# Fitting a nanobody to a MerR family regulator

An isoleucine near the end of a helix offers a hydrophobic foothold among arginines and glutamates on our target, a MerR family regulatory protein from Actinomycetes (possibly a single domain of it).

Target sequence: MGQPENRLDDEDYPAYTMGRAAEIVGCSPDFLRKLGEAKLIEPLRSDGGHRRYSRYQIRLAARAREMCDEGTDIASACRIIILEDQLEEALRQNQARQDD

Starting nanobody: QVQLQESGGGLVQPGGSLRLSCAASGSDLVAYNEGWYRQVPGKERELVATISSNGTTYFADSARGRFTISRGNAKNTVYLQMNNLKPEDTAVYYCWSVEFRGGARETWGQGTQVTVSS

A model of the two together, with the target as the first chain:
Amino acid sequence: MGQPENRLDDEDYPAYTMGRAAEIVGCSPDFLRKLGEAKLIEPLRSDGGHRRYSRYQIRLAARAREMCDEGTDIASACRIIILEDQLEEALRQNQARQDD
Amino acid sequence: QVQLQESGGGLVQPGGSLRLSCAASGSDLVAYNEGWYRQVPGKERELVATISSNGTTYFADSARGRFTISRGNAKNTVYLQMNNLKPEDTAVYYCWSVEFRGGARETWGQGTQVTVSS
């Protein structure tokens, strides 16, 4: 606790520039912008206004890219992933009540 | 937990070809994006090519048309075929992978030297 936190261990820490995120995902930066427009990924902005992405957001982008590669349109891919995240959260909440 | 080992680097004349290999090992070799970066001393490491788990490829402009990237039959080896090599392709080439389970986690190889010189 007295040591500096390794911020890359926190998957929500916004460590990555748009360029690095796009390289990791294997996509164009424009694809990442479209995921933001569809509300799947809302990256934080640095003091200079540049988008910063977390490891978690990069995972979501990679999932969206795979769905689009297989023929799903980007809006539908984003909607499906958002619904999957909402379902997973609801299942975790139900499991926590049962474990009480 | 993934370990990467490159091979195939060396000295080649301009216009020549080399094939780099990257062997991945680890306890769980689930679907990953994999690829190659390169670095000239004193400069930032730069992307060359990636291949996704479903086979989709992406190339930096400097590599497009001259290089190809592919996976071996068992999908634990990735190849970079470099054709029509130029002196500016001289660099240390690093194999790279990213695992997406639990958030994106990158792994890097140790690097292999490619030198293009007459």

Numbering runs sequentially along each chain, not by an antibody scheme. All structures and mutation effects here are inferred by computation, not measured.

That isoleucine, target I24, starts out against the binder's W96, V98 and E106. Every mutation is in the binder, and each design is compared with the template, the best design so far. Mutations carry forward only when a design becomes the template.

## Y58→R

Problem: What happens when a CDR2 tyrosine becomes arginine?

Solution: Predicted affinity is higher, and this design becomes the template. Y58 lies against the target's loop at G26 and C27, while R58 rests on G26 alone. Elsewhere, the binder's G102 and G103 gain backbone hydrogen bonds to target R59 and E11, and N33 and T56 each lose a hydrogen bond. These mixed changes leave the cause unclear.

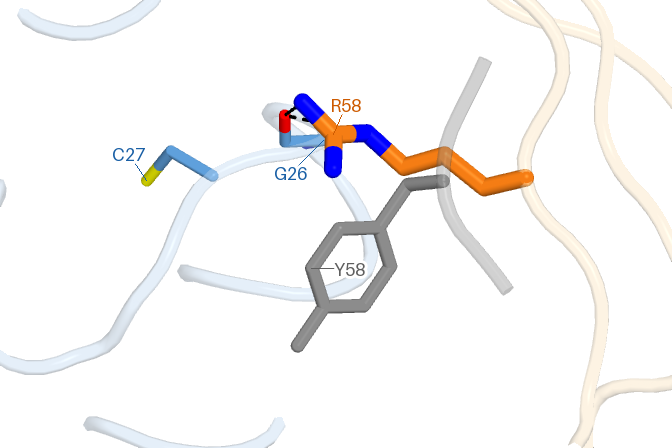
Y58→R beside target G26 and C27, with the old side chain gray, the new one orange and target residues blue. These views use one predicted model apiece and draw its polar contacts as dashes; the text goes by what most predictions agree on, which may be fewer bonds.

## R105→K + E106→M

Problem: Can CDR3 take lysine and methionine at these two charged positions?

Solution: The pair is predicted to impair binding severely, and the nanobody cannot be placed reliably. In the template, R105 sits near the like-charged target R55, and E106 forms a salt bridge with target R20 while touching I24. Lysine keeps the positive charge, but methionine cannot form that bridge. This is a plausible cause, though neither mutation is tested alone.

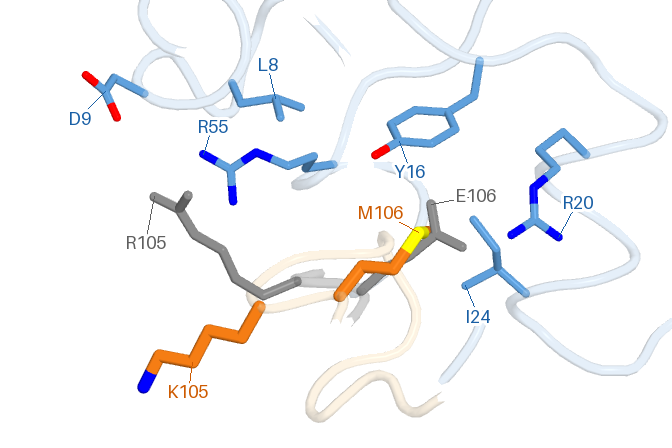
R105→K + E106→M laid onto the template's pose, near target R20, I24 and R55.

## F100→L + A104→L

Problem: How do two leucines fare in CDR3?

Solution: They are computed to be favorable, giving a new template that also keeps R58. L100 retains the phenylalanine's contact with target R59 but loses A62. A104 touched target I58 and hydrogen-bonded to R55 through its backbone; L104 instead packs against Y16, I24, R55 and I58. Filling this largely nonpolar patch may outweigh the lost bonds, although either leucine could contribute.

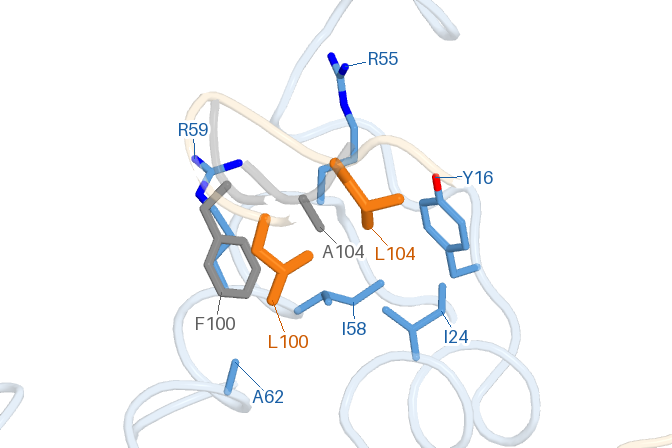
F100→L + A104→L among target Y16, I24, R55, I58, R59 and A62.

## W96→S

Problem: What follows from putting serine at the base of CDR3?

Solution: Predicted affinity is much lower. W96 covers target I24, whereas S96 makes no lasting contact, and the binder's Y37 also loses its hold on target E23. Removing the large ring probably leaves a gap beside the isoleucine.

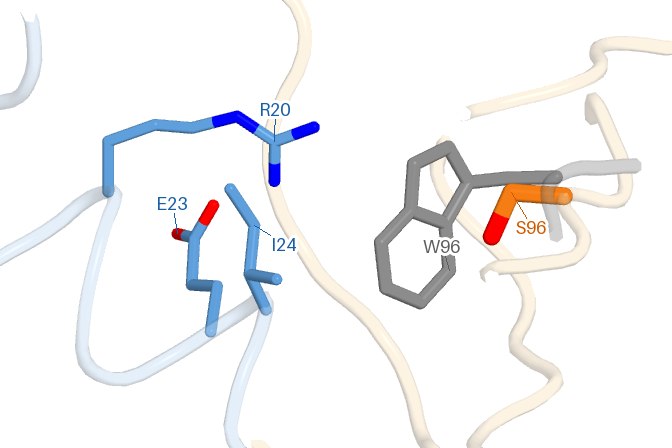
W96→S near target R20, E23 and I24.

## G103→S

Problem: Does a small side chain suit this CDR3 glycine position?

Solution: It is expected to hurt. G103 only grazes target R59, and S103 only grazes R55. Farther away, the binder's Y32 loses contact with target V25 and A62, despite new hydrogen bonds elsewhere. Glycine may allow a loop shape that keeps the other contacts seated.

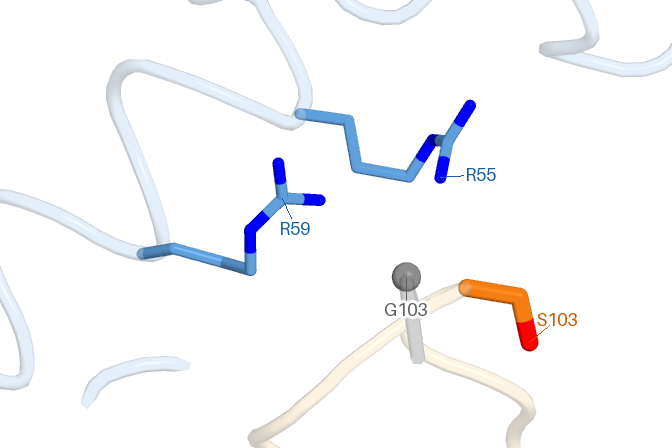
G103→S near target R55 and R59.

## S53→G + G103→F

Problem: What if CDR2 gains a glycine while CDR3 trades one for phenylalanine?

Solution: The combination is computed to be strongly unfavorable. F103 packs against target R55, and G53 gives up the serine's faint contact with target E66. The binder's Y32 again loses V25 and A62. That echo of G103→S points toward position 103, without excluding an effect of G53.

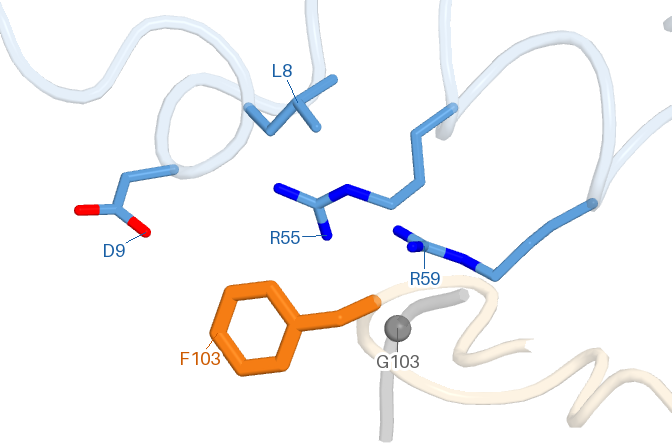
G103→F near target L8, D9, R55 and R59.

## Y32→N + G102→R

Problem: How does asparagine in CDR1 combine with arginine in CDR3?

Solution: Together they are predicted to impair binding. Y32 packs against target V25, A62, R65 and E66, and hydrogen-bonds to R65 and the V25 backbone. N32 keeps none of this, while position 102 has no steady contact before or after. Losing the tyrosine is the likelier cause.

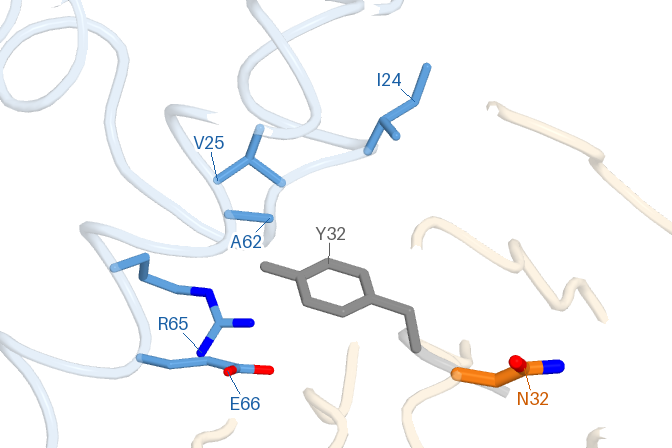
Y32→N near target V25, A62, R65 and E66.

## T56→R + R58→N

Problem: What comes of moving the CDR2 arginine two positions earlier?

Solution: Predicted affinity is about the same, so the template stays. R56 replaces the threonine's hydrogen bond to target D69 with a salt bridge, and both new residues hydrogen-bond to the target's G26 backbone. However, R56 crowds the positive target R65, which the binder's Y32 no longer touches. Gains and losses may cancel.

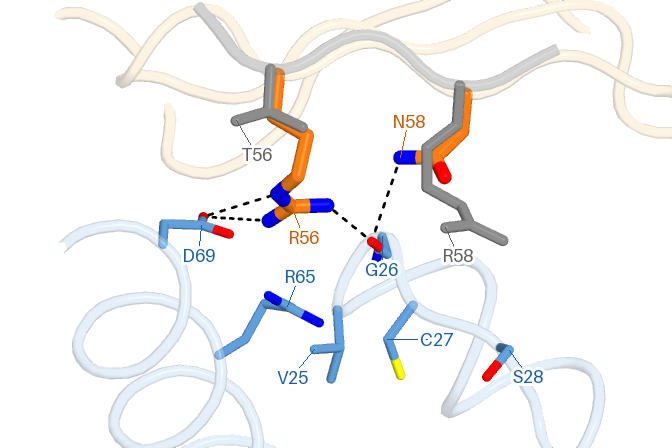
T56→R + R58→N near target G26, R65 and D69.

## N54→Y

Problem: Is an aromatic ring a good substitute for this CDR2 asparagine?

Solution: It is computed to be unfavorable. N54 hydrogen-bonds to target D69, while Y54 leans on E66 instead, and the binder's Y32 stops packing against R65. A compact hydrogen-bond donor seems better suited to this acidic spot.

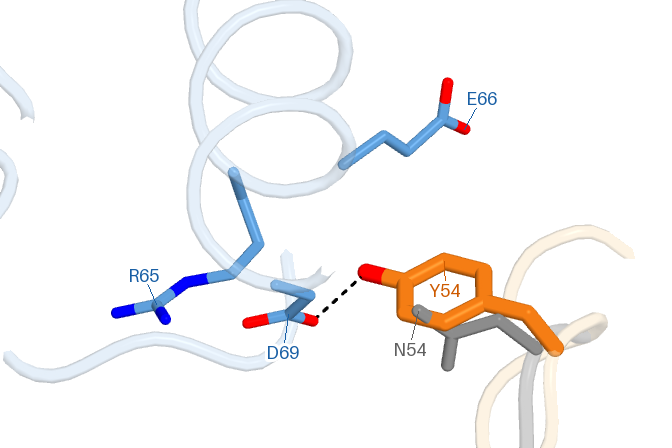
N54→Y near target R65, E66 and D69.

## Y32→L

Problem: Can leucine stand in for the CDR1 tyrosine?

Solution: Binding is predicted to suffer greatly. L32 touches target I24 and A62 and makes a backbone hydrogen bond to R65, but loses the tyrosine's packing against V25, R65 and E66. Hydrophobicity alone appears insufficient; the ring's reach and flat shape probably matter.

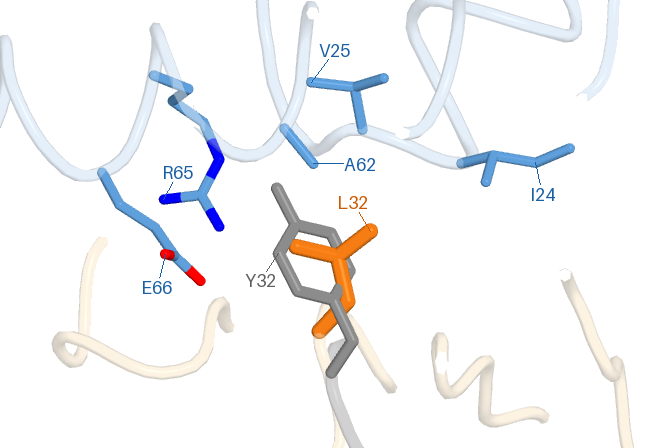
Y32→L near target I24, V25, A62, R65 and E66.

## N33→V + R58→T

Problem: What do two short, branched side chains do in CDR1 and CDR2?

Solution: They are expected to hurt badly. N33 hydrogen-bonds to the backbone of target E23 and I24, which valine's side chain cannot do. V33 only brushes I24, and T58 scarcely reaches target G26, losing C27. The binder also shifts position, and the two effects cannot be separated.

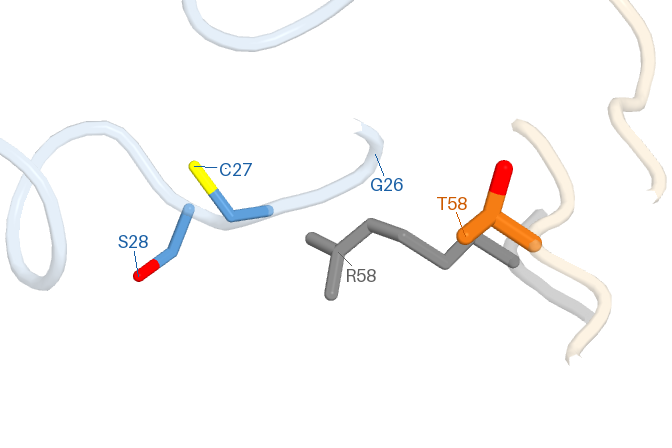
R58→T beside target G26, C27 and S28.

## T56→R

Problem: How does this arginine behave when the binder keeps R58?

Solution: It is computed to be roughly neutral and is not kept. Again R56 bonds to target D69 and the G26 backbone while crowding R65, which loses contact with the binder's Y32. The matching outcome suggests that R58→N made little difference in the earlier pair.

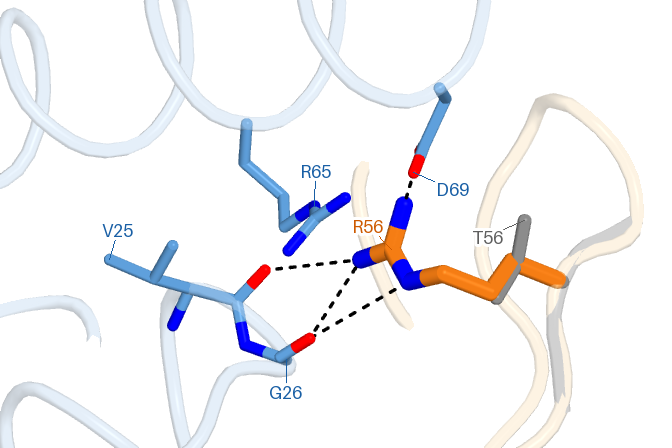
T56→R near target G26, R65 and D69.

## Y32→I + G103→A

Problem: What is the effect of isoleucine in CDR1 with alanine in CDR3?

Solution: Predicted affinity falls steeply. I32 loses all the tyrosine's packing and makes only a backbone hydrogen bond to target R65. A103 just grazes target R55, and the binder's L104 loses target Y16. Both positions have resisted single mutations, so both may contribute.

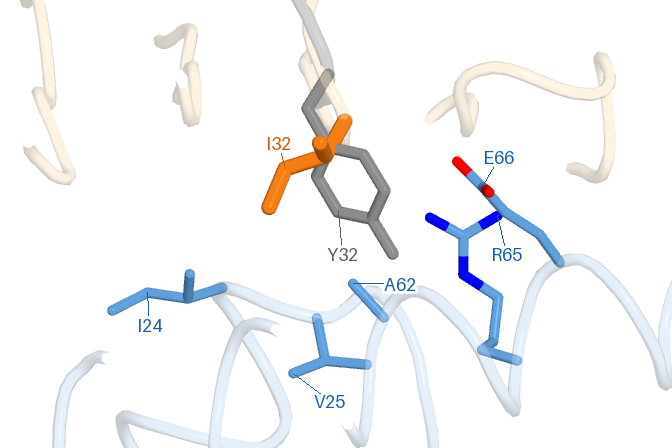
Y32→I near target V25, A62, R65 and E66.

## V98→T

Problem: Does swapping a methyl for a hydroxyl matter in CDR3?

Solution: The swap is predicted to impair binding. V98 packs against target I24, but T98 hardly meets it, although the binder's E106 now does. Since the two side chains have similar shapes, polarity is the likely cost.

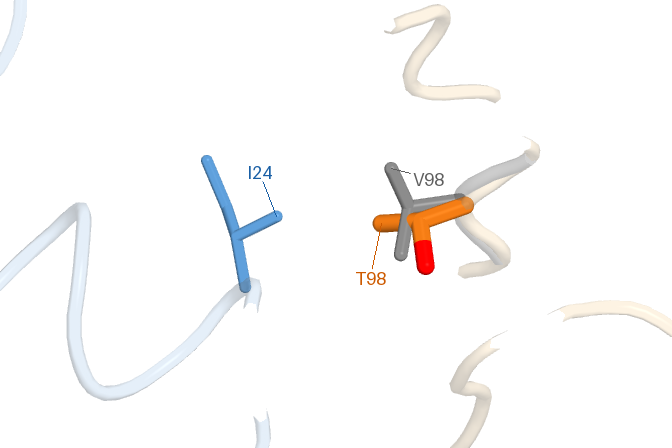
V98→T beside target I24.

## Y32→D + R58→N

Problem: How does aspartate in CDR1 fare alongside asparagine in CDR2?

Solution: The pair is computed to be unfavorable. D32 makes only glancing contact with target R65, despite their opposite charges. N58 loses target C27 but hydrogen-bonds to the G26 backbone. Because N58 seemed tolerated earlier, the missing ring is the main suspect. The contacts do not explain why this design suffers less than Y32→L.

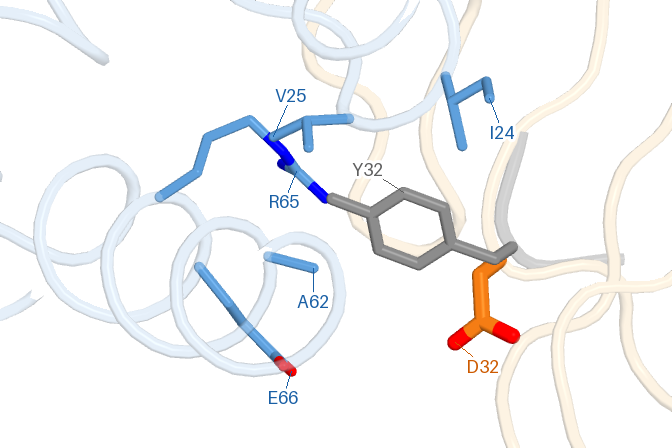
Y32→D near target V25, A62, R65 and E66.

## Y32→F + S52→R

Problem: What if the CDR1 tyrosine loses its hydroxyl and CDR2 gains an arginine?

Solution: Little change in binding is expected, and the template stands. F32 still packs against target V25, A62 and E66, without the tyrosine's hydrogen bonds. R52 trades the serine's hydrogen bond to target R65 for like-charge contact and a salt bridge with D69, which the binder's T56 releases. The ring may matter more than its hydroxyl, though R52 could mask a loss.

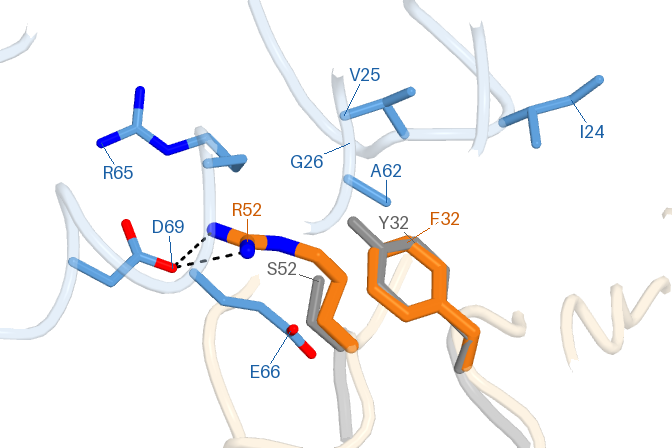
Y32→F + S52→R near target V25, A62, R65, E66 and D69.

## N54→P

Problem: How does CDR2 respond to proline?

Solution: Predicted affinity is lower. P54 cannot donate the asparagine's hydrogen bond to target D69, and the binder's T56 loses its own bond to that residue. Proline's rigid backbone may also reshape the loop.

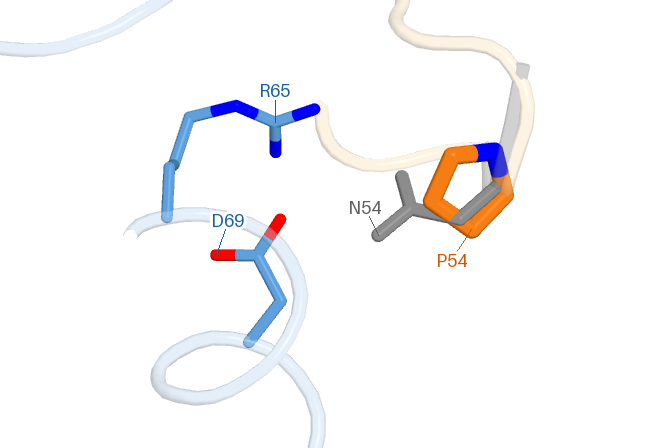
N54→P near target R65 and D69.

## T56→E + R58→Y

Problem: What happens when glutamate enters CDR2 and the original tyrosine returns?

Solution: This is expected to hurt. Y58 covers target G26, C27 and now S28, but E56 replaces a hydrogen bond to target D69 with like-charge contact, and the binder's N54 loses D69 too. Repulsion and the reversal of Y58→R could both play a part.

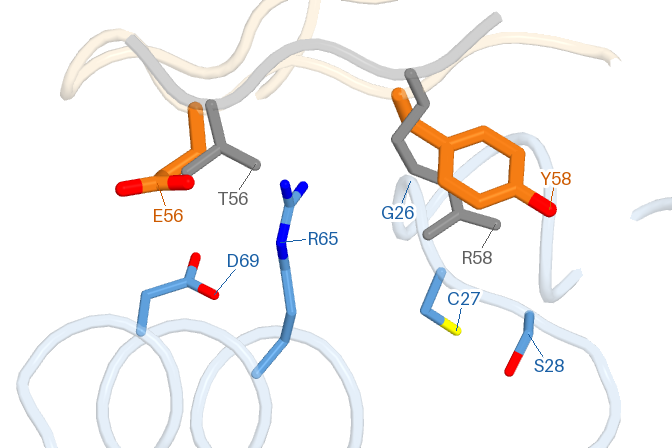
T56→E + R58→Y near target G26, C27, S28 and D69.

## N54→D + L100→H

Problem: How do aspartate in CDR2 and histidine in CDR3 work together?

Solution: They are computed to be highly unfavorable. D54 puts a negative charge beside target D69, which loses its hydrogen bonds from binder positions 54 and 56. H100 gives up the leucine's packing against target R59. Either change could account for much of the decline.

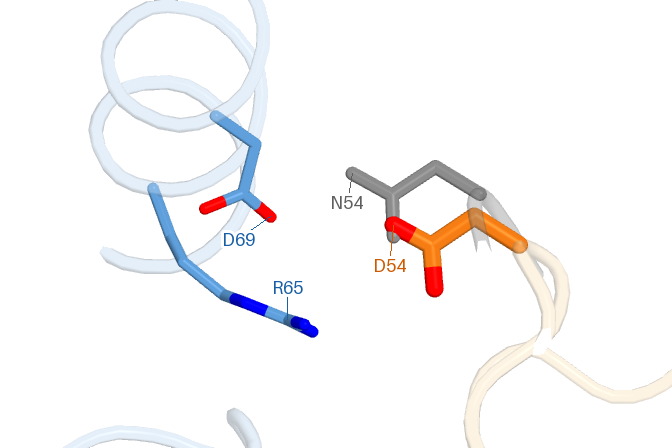
N54→D near target R65 and D69.

## What this target wants

The best design carries Y58→R + F100→L + A104→L. Its modelled interface is confident, and its predicted affinity is far higher than that of the starting nanobody.

Final sequence: QVQLQESGGGLVQPGGSLRLSCAASGSDLVAYNEGWYRQVPGKERELVATISSNGTTRFADSARGRFTISRGNAKNTVYLQMNNLKPEDTAVYYCWSVELRGGLRETWGQGTQVTVSS

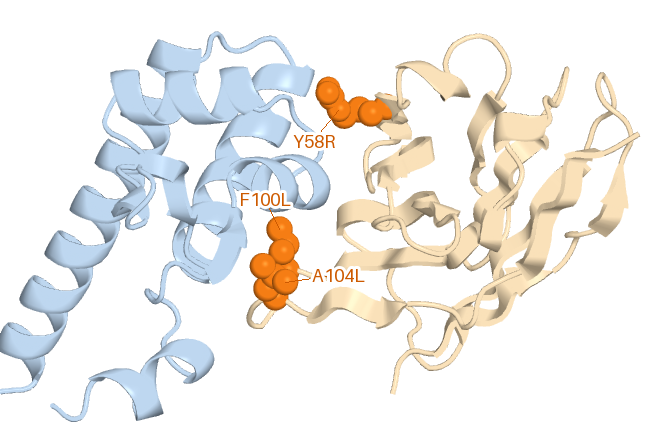
The final complex, with the target pale blue, the binder pale orange and side chains that differ from the start as orange spheres.

The predictions favor nonpolar cover for target I24, from the binder's W96, V98 and L104, with L100 against target R59. They also favor an aromatic ring at binder position 32, spanning target V25, A62 and E66.

Around this core, the models keep polar partners: binder N33 for the target's helix backbone, Y37 for R20 and E23, E106 for R20, and the neutral donors N54 and T56 for D69. Arginine is preferred to tyrosine at binder position 58, and glycine to the tested alternatives at 103.

The predictions argue against small or polar replacements facing target I24, nonaromatic residues at binder position 32, and acids beside target D69. Arginines that reach D69 bring no computed gain, perhaps because they also crowd target R65.